# Fitting a nanobody to an acyl-CoA thioesterase

A protein surface that mixes oily side chains, charged groups and exposed backbone poses a chemical problem: a binder must cover the oily parts while compensating the polar groups it strips of water. Here that surface belongs to an acyl-CoA thioesterase from a Deltaproteobacteria bacterium, and the binder is a nanobody.

Target sequence: MDAFRHVNNVVYFRWFKIARIAYFEKLGAFKPLPDTTIGPILVETSARYLKALTYPDTISVGVKSIHFSPEKIEQRYLIVSQRKNYACTEGAATIFGYDYKSMKRATIPDQVLKAIEKLEKNH

Starting nanobody: QVQLQESGGGLVQAGGSLRLSCAASGHTSSIFAMGWFRQAPGKEREFVGAIILIAGTTSYADSVKDRFTISRDNAKNTVYLEMNNLKPEDTAVYYCAAELDFSISFTSPEDVDYWGQGTQVTVSS

This is the structural model for those sequences.
Amino acid sequence: MDAFRHVNNVVYFRWFKIARIAYFEKLGAFKPLPDTTIGPILVETSARYLKALTYPDTISVGVKSIHFSPEKIEQRYLIVSQRKNYACTEGAATIFGYDYKSMKRATIPDQVLKAIEKLEKNH
Amino acid sequence: QVQLQESGGGLVQAGGSLRLSCAASGHTSSIFAMGWFRQAPGKEREFVGAIILIAGTTSYADSVKDRFTISRDNAKNTVYLEMNNLKPEDTAVYYCAAELDFSISFTSPEDVDYWGQGTQVTVSS
């Protein structure tokens, strides 16, 4: 965060990262299991800056999976200024299944897709 | 919060071997990759090698390839750096590093989420 005036763009991607990690921790999916080397891999991320944030502020970060299939998971992030009560930044990420032993793209396991579906329904 | 604790540094003669350890504690289930960086006096921290924890897949800087080996003890949340055929230019403070995100790019200090305190390795002629 730029301490003088505006939040640096790198800080927004760091907030997306924190939210993404917390999401997968809550999900409990992709944890190593005996006999599997498949986990998630972040292949694309982006931000759309709607309104500037200025210090000081308290922000909320929301994350949801808007698409999930054996091919990919697409997530959206929303950063909201609590002081100004408006959305200031939208983010997006594309996540594939990946076999880290062979270093090749892999199908997202069905147990992961079912866990995402359950998490998104209970929100 | 993750804490990283290195051990195993010291003084060794050129051609010798040394094994470093890094034990992770705290919220270790979130760690995606662990690895090693080093910093010689007057230089920037440089990548040495890393291991992706889910698969045990390793990568190394060209300068240490074939001399250094990274391994993991899954039960102890510990990674090791075995350094063989040490050279005076390997003299540095060695830092354990951890990354939480799902990227295979972890060769830059900017990608590191947690650092250890560092352990000195000195290779004498």

Every structure and binding effect below is a computer prediction, not a measurement. Residues are numbered sequentially along each chain, without an antibody scheme. Each round edits the current lead, the best nanobody so far, and is judged against it.

## Round 1: D to N at position 113

D113, in the binder's third binding loop (CDR3), forms a salt bridge with target K17. Swapping it for asparagine is expected to reduce affinity sharply. No reliable bound arrangement emerges, plausibly because the similarly sized amide lacks the charge that attracts lysine.

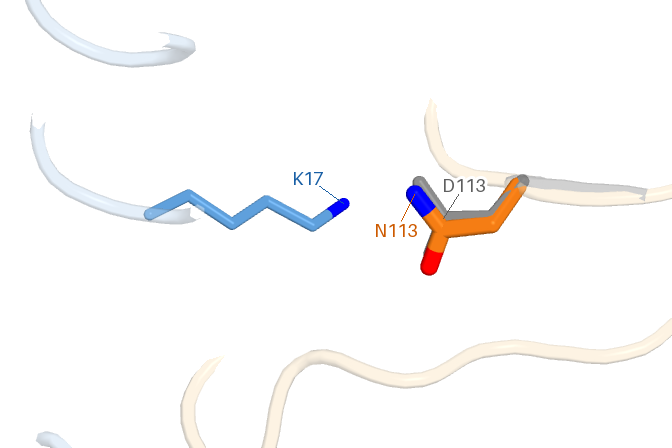
D to N at position 113, overlaid on the earlier pose near target K17, with the old side chain gray, the new one orange and the target blue. Each close-up shows one of several predicted models, with close polar atoms joined by dashes; only those that persist from model to model count as bonds in the text.

## Round 2: S to Q at position 30

Binder S30, in CDR1, only grazes target I21 and E25. With glutamine, predicted binding is about the same, so the edit is dropped. The longer side chain rests against both residues and hydrogen-bonds to E25, but immobilizing it may cancel the gain.

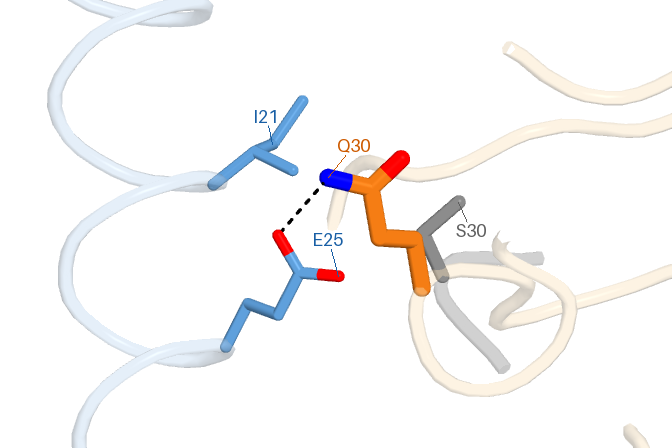
S to Q at position 30, with target I21 and E25.

## Round 3: I to P at position 104

In CDR3, I104 lightly brushes target I41 and Y100. Proline leaves expected affinity essentially unchanged and is not kept. It skims target I41 and L42, while binder F102 adds contacts with target R20 and I95, apparently for little net benefit.

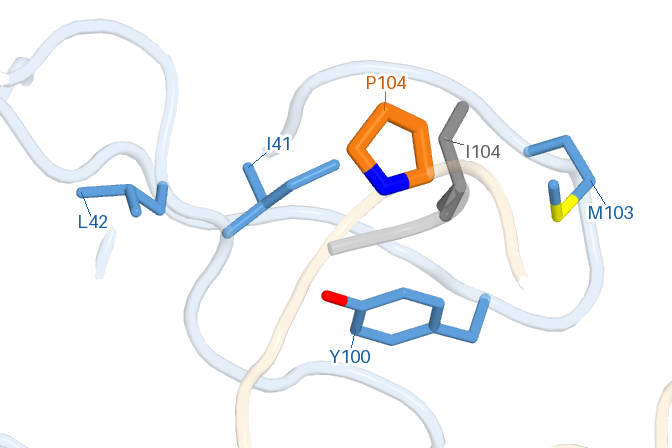
I to P at position 104, with target I41, L42, Y100 and M103.

## Round 4: A to T at position 55

A55, in CDR2, nestles against target T37, Y100 and K101. The threonine variant is predicted to bind far worse. It cannot be placed with confidence, which suggests that a branched, polar side chain does not fit where alanine's methyl group does.

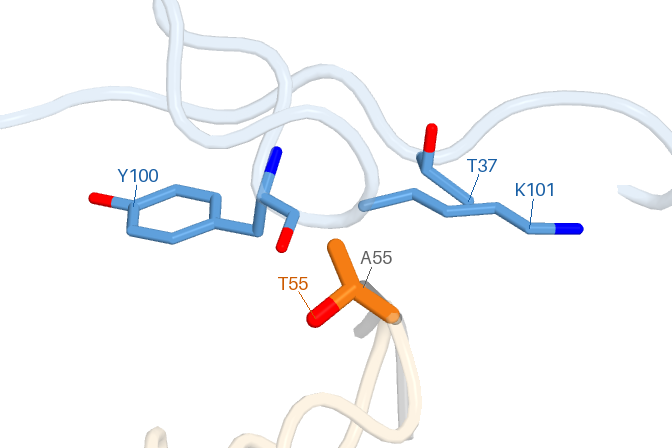
A to T at position 55, overlaid on the earlier pose with target T37, Y100 and K101.

## Round 5: S to H at position 30, F to Y at position 32

In CDR1, S30 lies at the edge of target I21 and E25, and F32 leans on target Y100. The double variant is expected to be a weaker binder. Its H30 reaches target I21, E25 and K31, while Y32 leaves target Y100 for P40 and a hydrogen bond to the F30 backbone. Binder F102 also loses target F24. Lost aromatic contacts may outweigh the additions, though neither edit can be blamed alone.

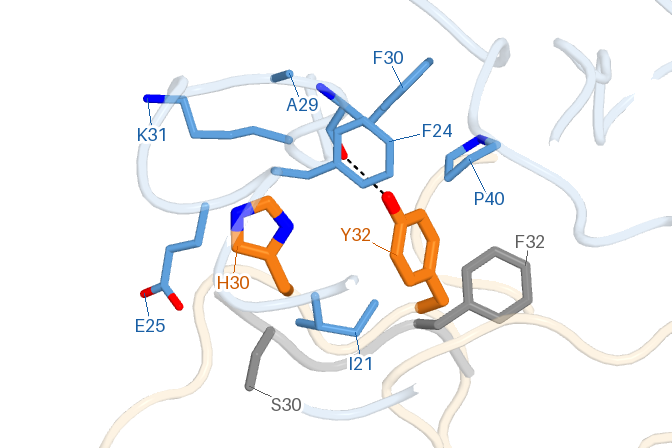
S to H at position 30 and F to Y at position 32, with target I21, E25, F30, K31 and P40.

## Round 6: G to D at position 56, S to G at position 103

Neither G56 in CDR2 nor S103 in CDR3 touches the target consistently. Together, the edits are expected to enhance affinity, and both enter the current lead. D56 makes no lasting contact, and G103 only grazes target I41 and Y100, so contacts do not explain the gain.

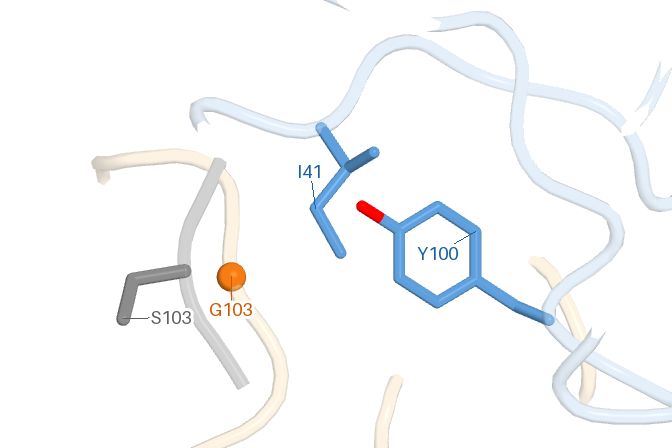
S to G at position 103, with target I41 and Y100.

## Round 7: F to I at position 32

The ring of binder F32 rests on target Y100. Isoleucine is expected to make a much weaker binder. It holds no steady contact, although binder S29 picks up target K31 and binder F102 gains a backbone hydrogen bond to target L42. Hydrophobicity alone seems insufficient here, perhaps because reaching the tyrosine takes a flat ring.

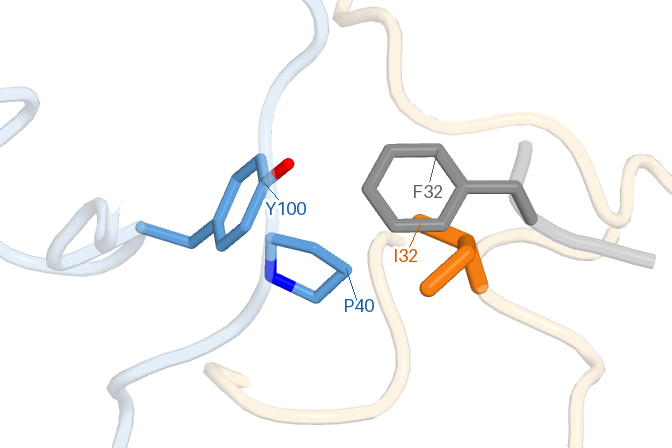
F to I at position 32, with target P40 and Y100.

## Round 8: H to N at position 27, L to I at position 100

H27 in CDR1 hydrogen-bonds to target E25, and L100 in CDR3 covers target I21. The edited nanobody is predicted to bind worse. Isoleucine still meets I21, but asparagine scarcely reaches E25. The missing hydrogen bond is a plausible cause, though the edits are not tested separately.

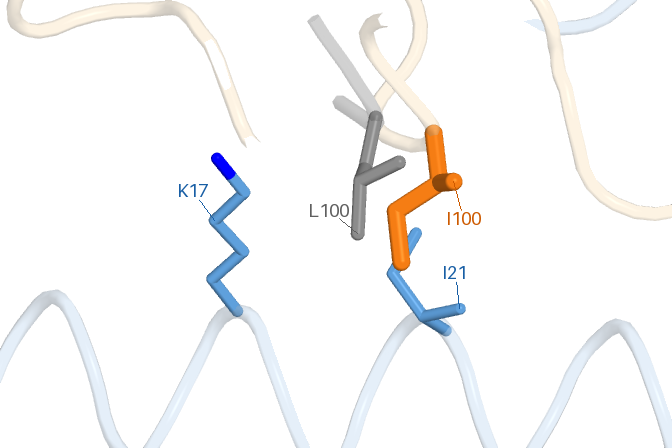
L to I at position 100, with target K17 and I21.

## Round 9: L to Y at position 100, I to V at position 104

In the current lead's CDR3, L100 sits against target I21 and I104 against target I41. Predicted affinity hardly moves, and neither edit is kept. The new tyrosine retains I21, valine shifts to target Y98, and binder F102 also meets I21, probably an even exchange of nonpolar contacts.

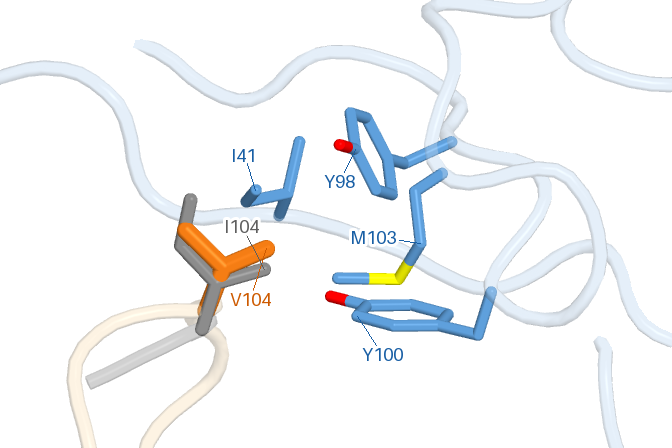
I to V at position 104, with target I41, Y98, Y100 and M103.

## Round 10: I to S at position 54, E to W at position 99

I54 in CDR2 lies against target P32, T37 and Y100, while E99 in CDR3 forms a salt bridge with target K17. This pair of edits is expected to reduce affinity greatly. No dependable complex is modelled. Lost nonpolar surface, lost charge or tryptophan's bulk could each contribute.

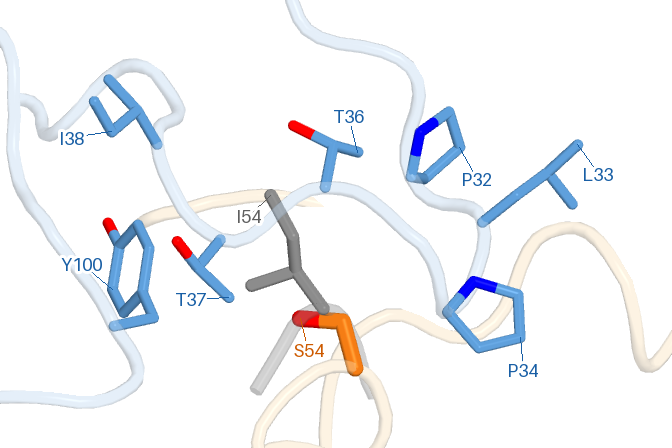
I to S at position 54, with target residues including P32, T37 and Y100.

## Round 11: D to V at position 101

D101 in CDR3 touches target K17 and forms a salt bridge with R20. With valine, the nanobody is predicted to bind worse. The K17 contact survives, but the bridge disappears, and a new one between binder D113 and target R14 apparently fails to compensate.

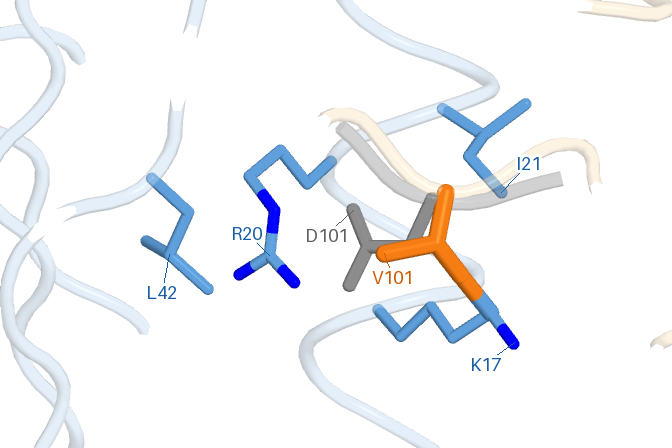
D to V at position 101, with target K17, R20, I21 and L42.

## Round 12: F to Q at position 102

F102 in CDR3 sits among target R20, F24, P40 and I41. Glutamine here is expected to reduce affinity. Only the P40 contact remains, probably because a flexible polar chain cannot cover this largely oily patch as a ring does.

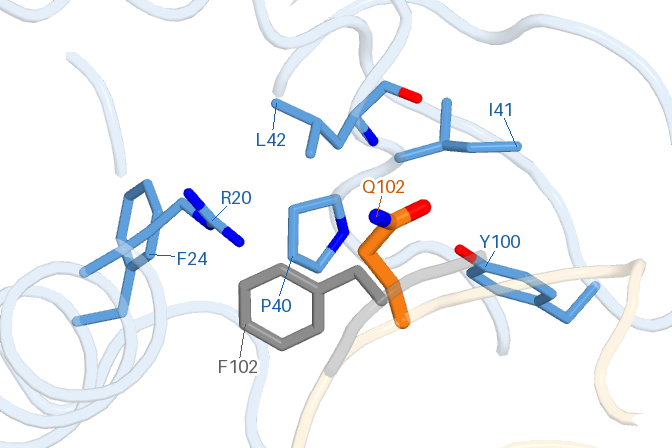
F to Q at position 102, with target R20, F24, P40 and I41.

## Round 13: D to E at position 101

Binder D101, which contacts target K17 and pairs with R20, now becomes glutamate. The variant is predicted to bind about equally well, and aspartate stays. Both interactions persist. Read alongside valine, this suggests that charge matters more here than exact length.

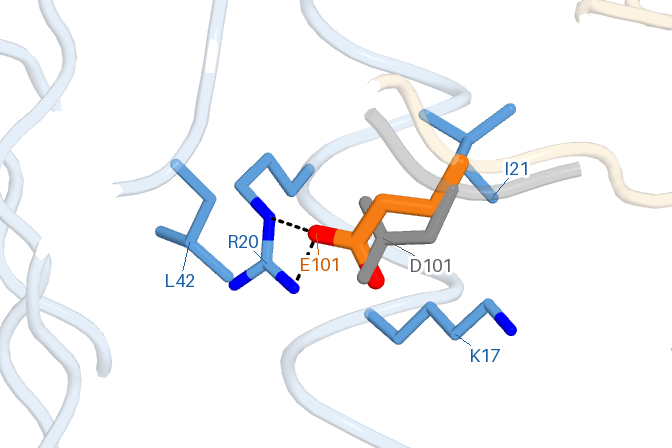
D to E at position 101, with target K17, R20, I21 and L42.

## Round 14: S to R at position 30, A to D at position 55

Binder S30 just reaches target E25, while binder A55 lies against target T37, Y100 and K101. The combination is expected to be a far weaker binder, and its placement is uncertain. Crowding at position 55 would fit the threonine result, but the arginine may contribute too.

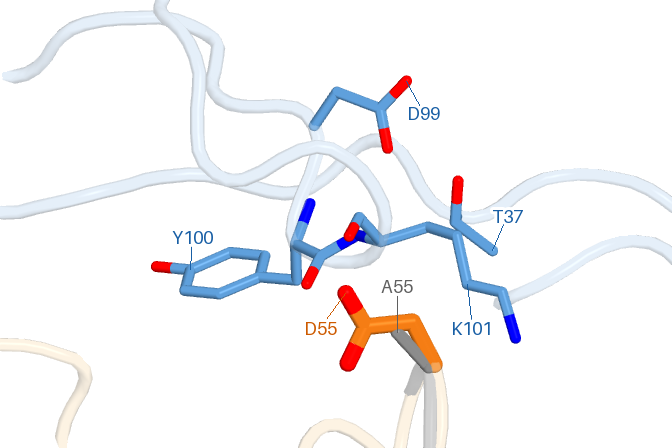
A to D at position 55, overlaid on the earlier pose with target T37, D99, Y100 and K101.

## Round 15: S to D at position 105

S105 in CDR3 has no regular partner on the target. Aspartate is expected to enhance affinity and joins the current lead. It has no partner either, but neighboring binder I104 now rests on target Y100, hinting at an indirect effect on loop shape.

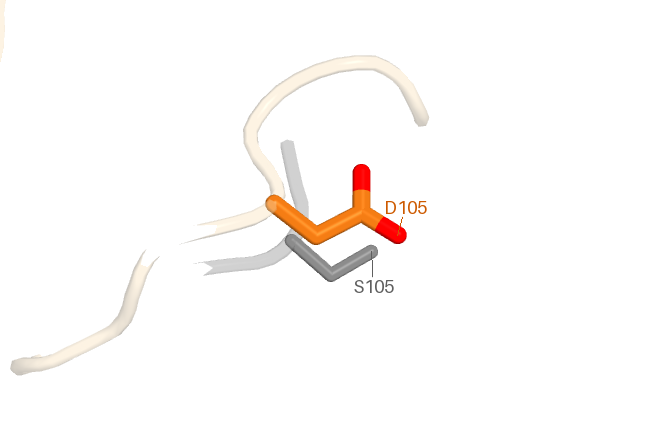
S to D at position 105, with no target residue near enough to draw.

## Round 16: F to H at position 32

F32 in CDR1 still contacts target Y100. The histidine variant is predicted to bind better and becomes the current lead. H32 keeps that contact, binder T57 and I104 gain target M103 and I41 respectively, and binder F102 recovers its backbone hydrogen bond to target L42. Unlike tyrosine or isoleucine, this smaller ring stays on Y100, and it may let the other loops settle closer.

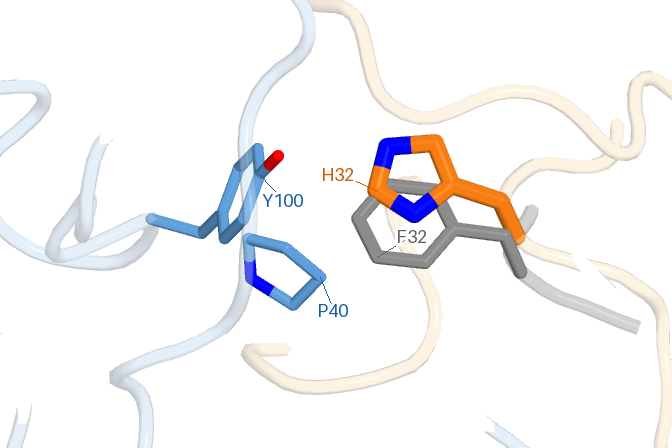
F to H at position 32, with target P40 and Y100.

## Round 17: F to I at position 102

Binder F102 contacts target R20, F24, P40 and I41, and its backbone hydrogen-bonds to that of L42. Isoleucine is expected to give a weaker binder and is not adopted. It keeps the hydrogen bond and touches P40, I41 and L42, but loses R20 and F24. As with glutamine, the ring's breadth seems to be what is missing.

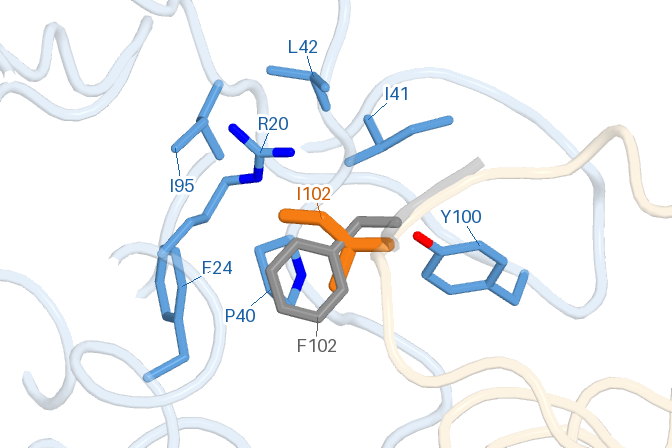
F to I at position 102, with target R20, F24, P40, I41 and L42.

## The resulting design

The best design carries F to H at position 32, G to D at position 56, S to G at position 103 and S to D at position 105. It is predicted to bind far better than the starting nanobody, with a confidently modelled interface.

Final nanobody: QVQLQESGGGLVQAGGSLRLSCAASGHTSSIHAMGWFRQAPGKEREFVGAIILIADTTSYADSVKDRFTISRDNAKNTVYLEMNNLKPEDTAVYYCAAELDFGIDFTSPEDVDYWGQGTQVTVSS

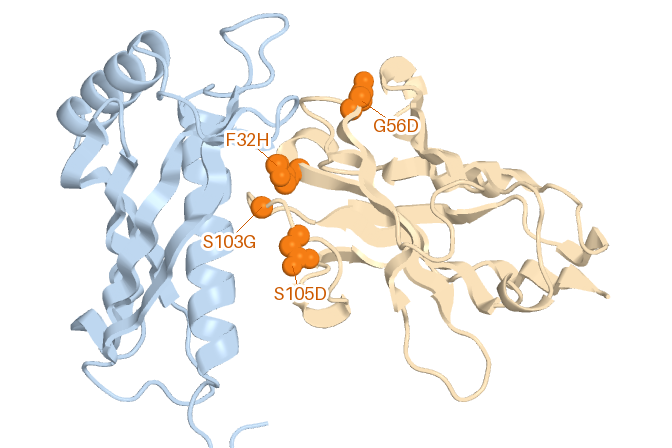
The final complex, with the target pale blue, the binder pale orange and side chains that differ from the start as orange spheres.

## What this target wants from a binder

The predictions favor surrounding target Y100 with a compact ring at binder position 32, nonpolar side chains at 52, 54 and 104, and a small alanine at 55, while binder T57 hydrogen-bonds to the tyrosine's backbone. At position 102 they favor a broad aromatic side chain spanning target F24, P40 and I41.

They also favor acids at binder positions 101 and 113, facing target R20 and K17, and probably a hydrogen-bond donor at 27 that reaches target E25. Loop positions without direct contact, such as 105, are worth exploring. The edits to avoid, by these predictions, are those that neutralize the paired acids, enlarge position 55 or remove the ring at 32 or 102.